Engineer: The surface this minibinder covers takes in helices, a short strand and nearby loops of a homeodomain-like domain-containing protein from Thermomonas.

The target is: MSQVIRELLDAGVTAEQVERLVTEMGGLSVYLPRQYDPARSAVCRDLTEVAGEQAARTLVQHYAGCRIVIPLGQAFMRERLRARIARMRAAGHSVPQIARTLRVHVRQVQRLLRETQDVVA

The 67-residue starting binder is: MDAYEEMSPLQRRLFKRYWLPMARSPEGEAELREQAEAIEEAGDDSPWARRFVALFFAAADYLRRHQ

Backbone model:
């Protein structure tokens, strides 16, 4: 898991907010200002709108005056998808229903369910 | 296809402020292309992987149309 993602989660940023950040801005290089100042910094405003004030403040706190790359978060996003699939499965949804609802290929739903079950083996 | 016009106001702002400047620079474009190619080589068909690749091509298309 990326250090940036870990720092955000440790600061109390929700997994949903982190998901929005990596979805909308993953892979981008952004400059963090020396202070959280949404009145003067478009980066602060954009980060706040995408992932919330706490996320923007945390990034500024850790990376003041630095340019960073927002993580793609592939491992984090895979775990998020696995959790959604598991919740829908526990609620009684079929694999095809899960695939349609989450807009994910049936093969990937089956793969992620198998990975969860492999823990038992 | 005009992917830009299908974006939300927030997505358009992020696209113009961050994606386009990165895609416009040779170093930034090379980094984005490398990531897009790695996604395709791995066969990663996840929604987030598809979105990244779609944005890479949308930026290239936008720059071609709006030089």
């Amino acid at each position: 898991m990326s250090q940036v993602i870990r720092e955000l989660l440790d600061a109390g940023v929700t997994a949903e907010q982190v998901e929005r950040l990596v979805t909308e801005m993953g892979g981008l290089s952004v400059y963090l200002p020396r202070q959280y100042d949404p009145a003067r910094s478009a980066v602060c405003r954009d980060l706040t709108e995408v992932a919330g004030e706490q996320a923007a403040r945390t990034l500024v706190q850790h990376y003041a005056g630095c340019r960073i790359v927002i993580p793609l978060g592939q491992a984090f996003m895979r775990e998020r998808l696995r959790a959604r699939i598991a919740r829908m499965r526990a609620a009684g949804h079929s694999v095809p229903q899960i695939a349609r609802t989450l807009r994910v290929h049936v093969r990937q739903v089956q793969r992620l369910l198998r990975e969860t079950q492999d823990v038992v083996a | 296809m005009d992917a830009y016009e299908e974006m939300s106001p927030l997505q358009r702002r992020l696209f113009k402020r961050y994606w386009l400047p990165m895609a416009r620079s040779p170093e930034g474009e090379a980094e984005l292309r490398e990531q897009a190619e790695a996604i395709e080589e791995a066969g990663d068909d996840s929604p987030w992987a598809r979105r990244f690749v779609a944005l890479f091509f949308a930026a290239a298309d936008y720059l071609r149309r709006h030089q």

Analyst: The binder's first helix lies against target Met25, Leu28 and the acidic Asp46 and Glu49, while its third reaches target Thr23, Leu72 and Val104. All structures and shifts in binding here are computed, with no measurement to confirm them.

Engineer: Each design makes swaps in the best binder so far, the baseline. What about tryptophan in place of Tyr62, which has no lasting contact with the target?

Analyst: The modelled interface improves, and Trp62 enters the baseline. It makes no lasting contact either, so the contacts leave the gain unexplained.

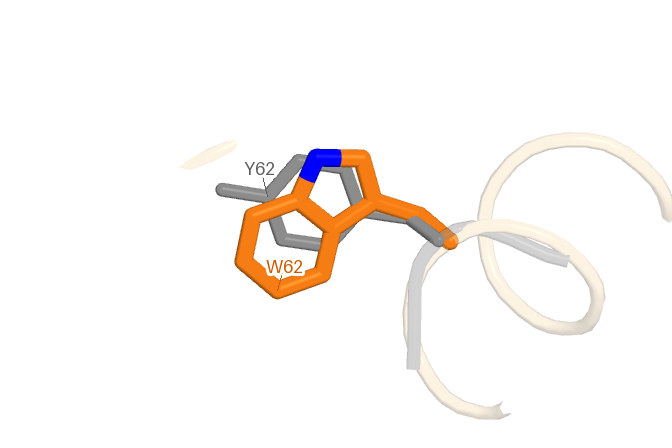
Tryptophan in place of Tyr62, old side chain gray and new orange, with no target residue (otherwise blue) near enough to draw. The close-ups each come from a single predicted structure, whose polar contacts are dashed; the text counts only contacts that most of the models share.

Engineer: And methionine in place of Tyr18, with asparagine in place of Leu32? Tyr18 nestles among target Met25, Leu28, Val30 and Val43 and hydrogen-bonds to Asp46; Leu32 grazes target Gly27.

Analyst: That comes out far behind in the prediction, with no reliable placement of the binder. Losing the ring from that hydrophobic patch is a likely cause, though Asn32 could also unsettle the second helix.

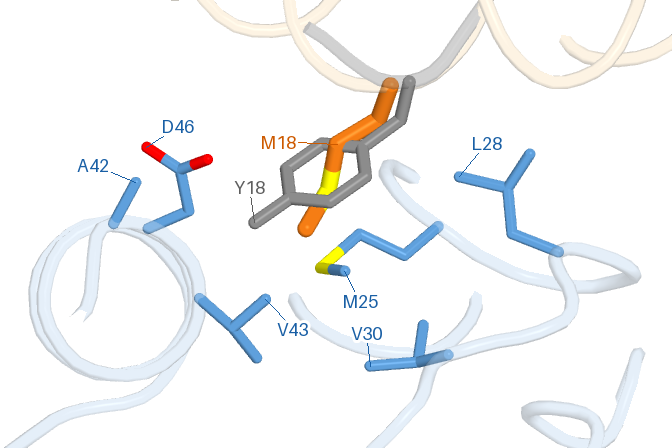
Methionine in place of Tyr18, among target Met25, Leu28, Val30, Val43 and Asp46.

Engineer: What of glutamate in place of Arg17 and glycine in place of Pro47? The arginine forms a salt bridge with target Asp46, and the proline rests on target Val104.

Analyst: The pair is predicted to destabilize the complex. Glu17 brings negative charge up to target Asp46, and Gly47 loses contact. Repulsion and lost packing may both contribute.

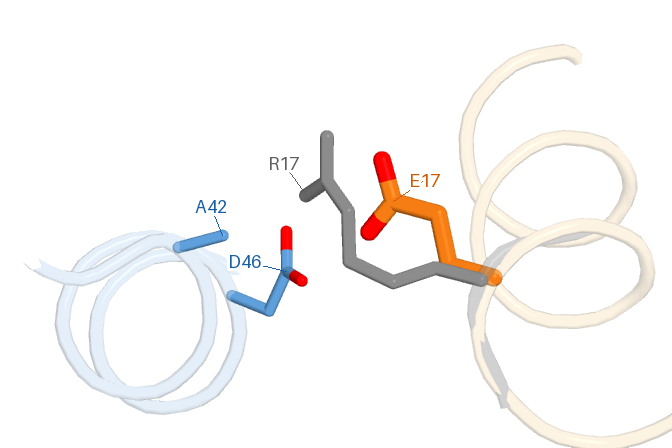
Glutamate in place of Arg17, beside target Ala42 and Asp46.

Engineer: Take lysine in place of Tyr18, in the hydrophobic patch, and threonine in place of Asp45, a loop residue lying against target His105.

Analyst: The modelled interface deteriorates sharply, and no dependable bound arrangement emerges. I suspect the cost of burying a charge where the ring sat, but this design cannot separate the swaps.

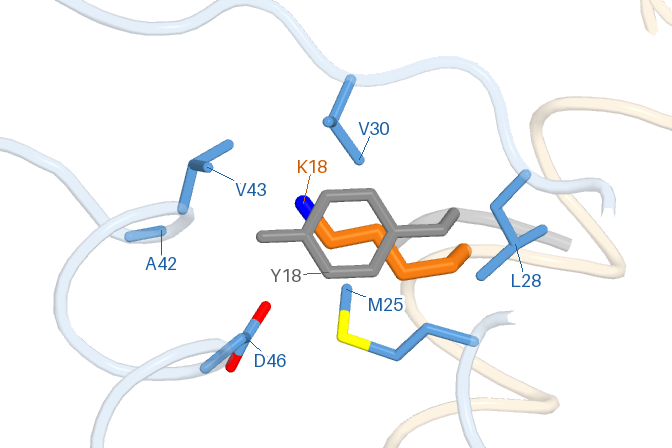
Lysine in place of Tyr18, among target Met25, Leu28, Val30, Val43 and Asp46.

Engineer: How about phenylalanine in place of Tyr18, with lysine in place of Arg51? That arginine pairs with target Glu24 and hydrogen-bonds to the target backbone at Thr23.

Analyst: It comes out behind in the prediction. Phe18 keeps the hydrophobic contacts but lacks the hydroxyl for target Asp46, while Lys51 keeps the salt bridge but drops the backbone bond. The hydroxyl may therefore matter, although neither loss is isolated.

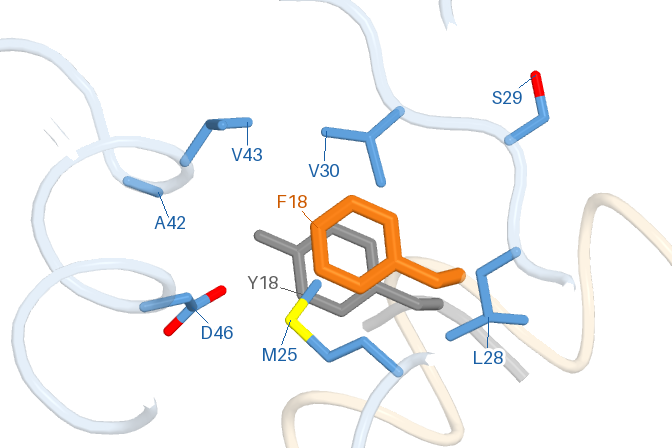
Phenylalanine in place of Tyr18, among target Met25, Leu28, Val30, Val43 and Asp46.

Engineer: And glutamine in place of Arg12, a first-helix residue that does not engage the target?

Analyst: The prediction is essentially level, so the baseline stays. Gln12 is equally uninvolved, which probably explains the indifference.

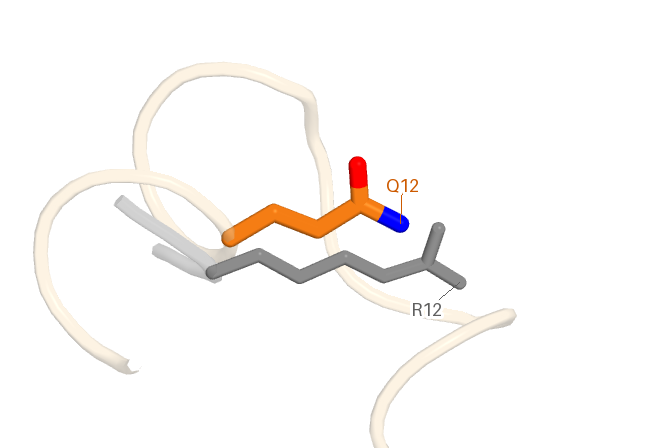
Glutamine in place of Arg12, with no target residue close enough to show.

Engineer: What does phenylalanine in place of Leu32 do, where the leucine just brushes target Gly27?

Analyst: The modelled interface holds about even, and the swap is not kept. Phe32 finds no steady partner, so its extra bulk seems to offer nothing.

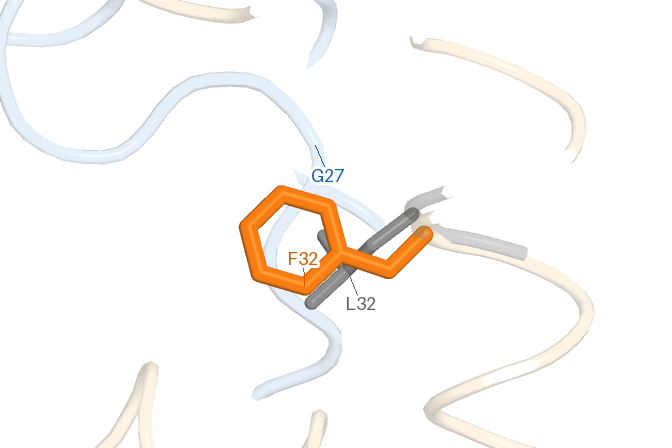
Phenylalanine in place of Leu32, near target Gly27.

Engineer: Consider isoleucine in place of Pro47 and leucine in place of Phe52. These third-helix residues sit against target Val104 and Leu72, respectively.

Analyst: Together they are predicted to destabilize the complex. Leu52 still meets target Leu72, but Ile47 shifts to target Arg103, whose backbone loses its hydrogen bond from binder Arg50. The start of the helix may be seated less well.

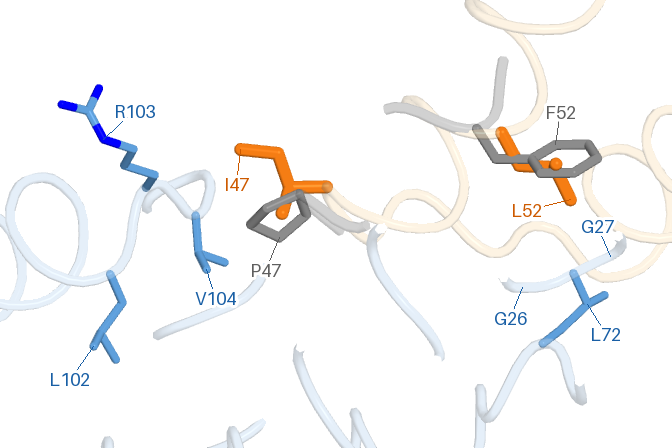
Isoleucine in place of Pro47 and leucine in place of Phe52, with target Leu72, Arg103 and Val104.

Engineer: What about proline in place of Leu14 and lysine in place of Arg17? Leu14 touches target Met25 and Asp46, and Arg17 touches target Ala42 and pairs with Asp46.

Analyst: The design falls far behind in the prediction, with no trustworthy position on the target. Proline lacks the backbone hydrogen a helix needs, so it plausibly distorts the first helix; the lysine's share is unknown.

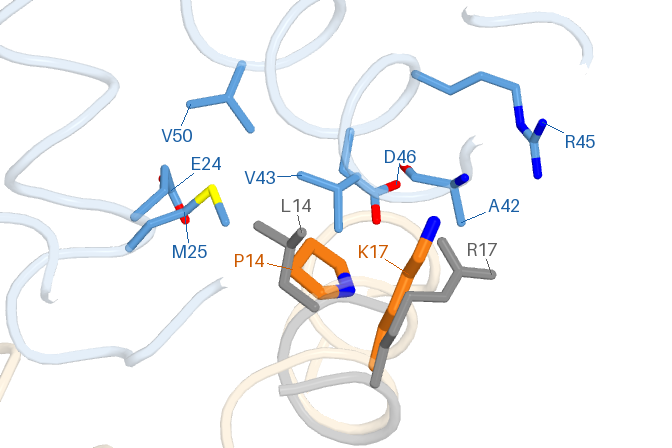
Proline in place of Leu14 and lysine in place of Arg17, overlaid on the baseline pose near target Met25, Ala42 and Asp46.

Engineer: And tyrosine in place of Asp44, which skims target Gln74, plus alanine in place of Pro47, on target Val104?

Analyst: The modelled interface deteriorates. Tyr44 only grazes target Gln74 and Arg78, Ala47 only grazes target Arg103, and binder Trp48 trades target Leu81 for Gln74. Such light contacts apparently fail to replace the lost packing.

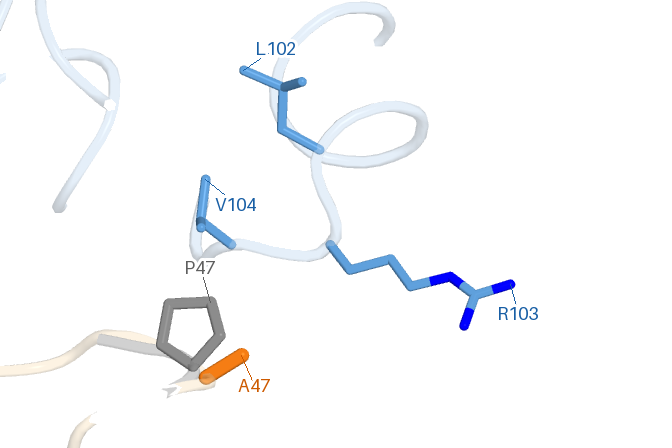
Alanine in place of Pro47, near target Leu102, Arg103 and Val104.

Engineer: How does isoleucine in place of Met22 fare? The methionine leans on Leu28 in the target's strand.

Analyst: It is predicted to destabilize the complex greatly. Ile22 still reaches target Leu28, yet binder Gln35 leaves target Leu72 and binder Arg50 loses its bond to target Arg103. Perhaps a side chain branched near the backbone fits poorly here and shifts the whole binder.

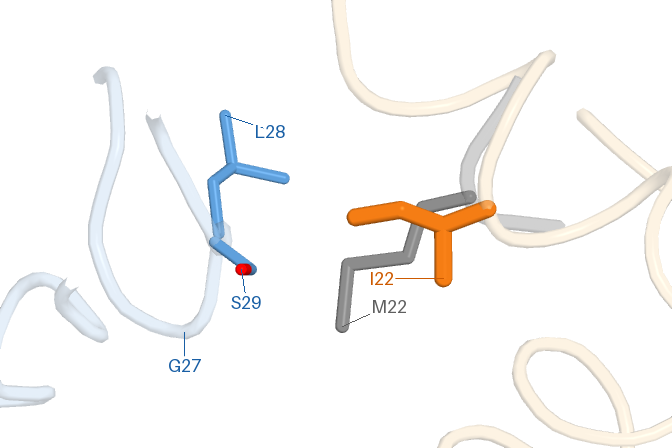
Isoleucine in place of Met22, beside target Gly27, Leu28 and Ser29.

Engineer: Take glutamate in place of Leu10, which lies on target Glu49 and Val50, and isoleucine in place of Arg51, the partner of target Thr23 and Glu24.

Analyst: That lands far behind in the prediction. Glu10 sits close to target Glu49, Ile51 merely brushes target Thr23, and binder Leu14 comes off target Met25. Repulsion between the acids is a reasonable suspect, though not an isolated one.

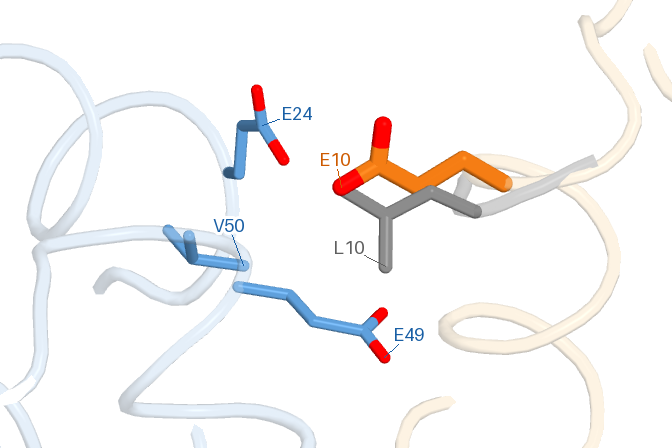
Glutamate in place of Leu10, near target Glu24, Glu49 and Val50.

Engineer: What of arginine in place of Glu34, which has no target partner, and leucine in place of Arg51, with its bonds to target Thr23 and Glu24?

Analyst: The pair is predicted to stabilize the complex, and both join the baseline. Arg34 stays free and Leu51 hardly meets target Thr23, but binder Gln35 gains a hydrogen bond to the backbone of target Gly27, and binder Phe52 settles on target Gly26. A closer fit there may outweigh the lost salt bridge.

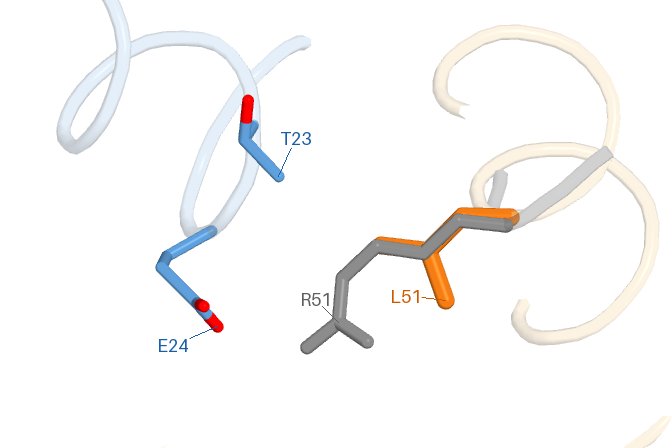
Leucine in place of Arg51, beside target Thr23 and Glu24.

Engineer: And tyrosine in place of Arg17, the partner of target Asp46, with tryptophan in place of Phe52, which covers target Gly26 and Leu72?

Analyst: The modelled interface deteriorates severely. Trp52 keeps target Leu72 and hydrogen-bonds to the backbone of target Gly26, but Tyr17 holds nothing. The missing salt bridge probably hurts, and tryptophan's bulk may too.

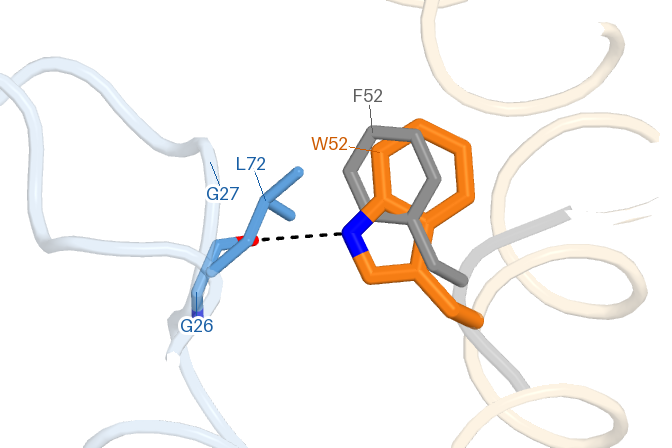
Tryptophan in place of Phe52, near target Gly26, Gly27 and Leu72.

Engineer: How about threonine in place of Asp45, now only skimming target His105, Gln108 and Arg111, and histidine in place of Phe52, on target Gly26 and Leu72?

Analyst: This comes out ahead in the prediction and becomes the baseline. Thr45 hydrogen-bonds to target Gln108 and the His105 backbone, while His52 bonds to the backbone of target Gly26 and stays on Leu72. The binder backbone also gains bonds from Ala38 to target Gln74 and from Gly43 to target Arg111. This polar network seems to repay some lost packing, though neither swap can take sole credit.

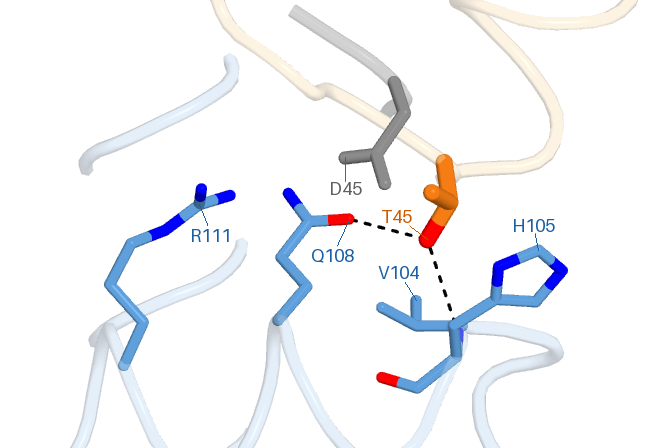
Threonine in place of Asp45, with target Val104, His105, Gln108 and Arg111.

Engineer: Consider alanine in place of Ser46, lightly touching target Leu81, Arg103, Val104 and Gln108, and arginine in place of His66, which has no partner.

Analyst: Predicted stability is about unchanged, and neither is kept. Ala46 makes the same faint contacts and Arg66 none, suggesting that these side chains matter little.

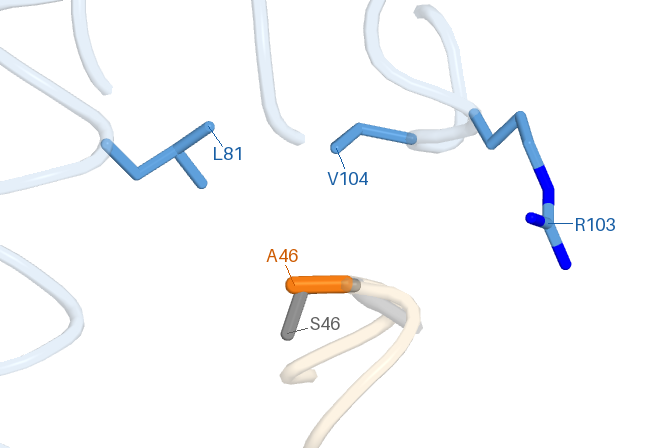
Alanine in place of Ser46, near target Leu81, Arg103 and Val104.

Engineer: And glycine in place of Ala38, whose backbone bonds to target Gln74, with isoleucine in place of Asp44, now hydrogen-bonded to target Gln108?

Analyst: The modelled interface deteriorates. Both new residues only graze target Gln74, binder Thr45 loses its bonds to target Gln108, and binder Gly43 releases target Arg111. A more flexible helix and a hydrophobic loop residue could each disrupt the network.

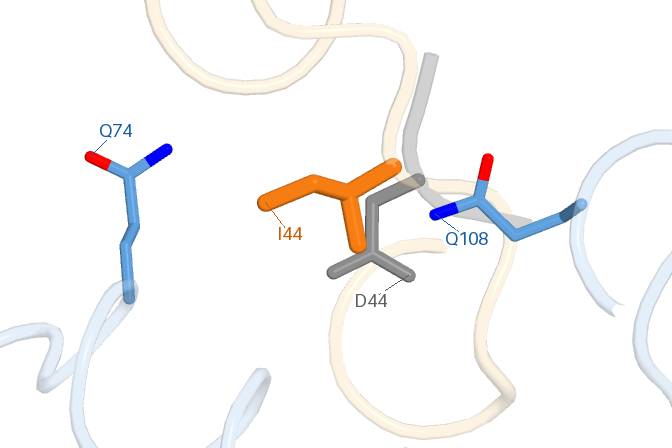
Isoleucine in place of Asp44, near target Gln74 and Gln108.

Engineer: Which design is best overall?

Analyst: The one carrying Arg34, Thr45, Leu51, His52 and Trp62, which comes out far ahead of the start in the prediction and has a confidently modelled interface.

Its sequence is: MDAYEEMSPLQRRLFKRYWLPMARSPEGEAELRRQAEAIEEAGDTSPWARLHVALFFAAADWLRRHQ

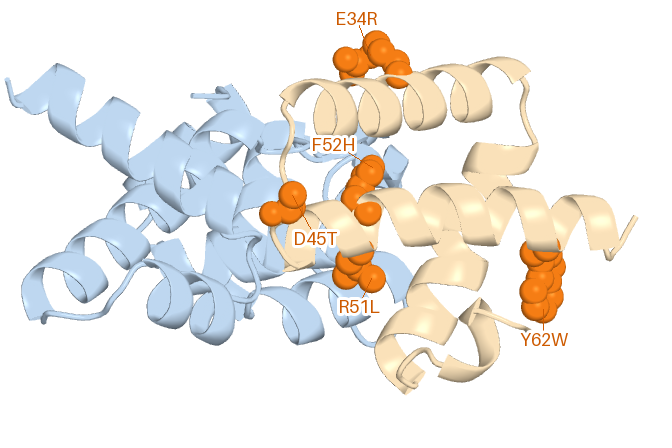
The final complex, target pale blue and binder pale orange, with side chains changed from the start as orange spheres.

Engineer: So what does this target want from a binder?

Analyst: The predictions favor an intact first helix, with Tyr18 on the target's hydrophobic patch, leucines at 10 and 14, unbranched Met22, and Arg13 and Arg17 facing the target's acids. They also favor a polar loop, with Asp44 and Thr45 bonding to target Gln108, followed by Pro47, Trp48 for packing, and a compact hydrogen-bonding ring at 52. A salt bridge from binder position 51 appears dispensable.

Much of this rests on paired swaps, but the predictions argue against acids at binder positions 10 and 17, proline at 14, isoleucine at 22, bulky hydrophobic residues at 44, and replacing Tyr18 or Pro47.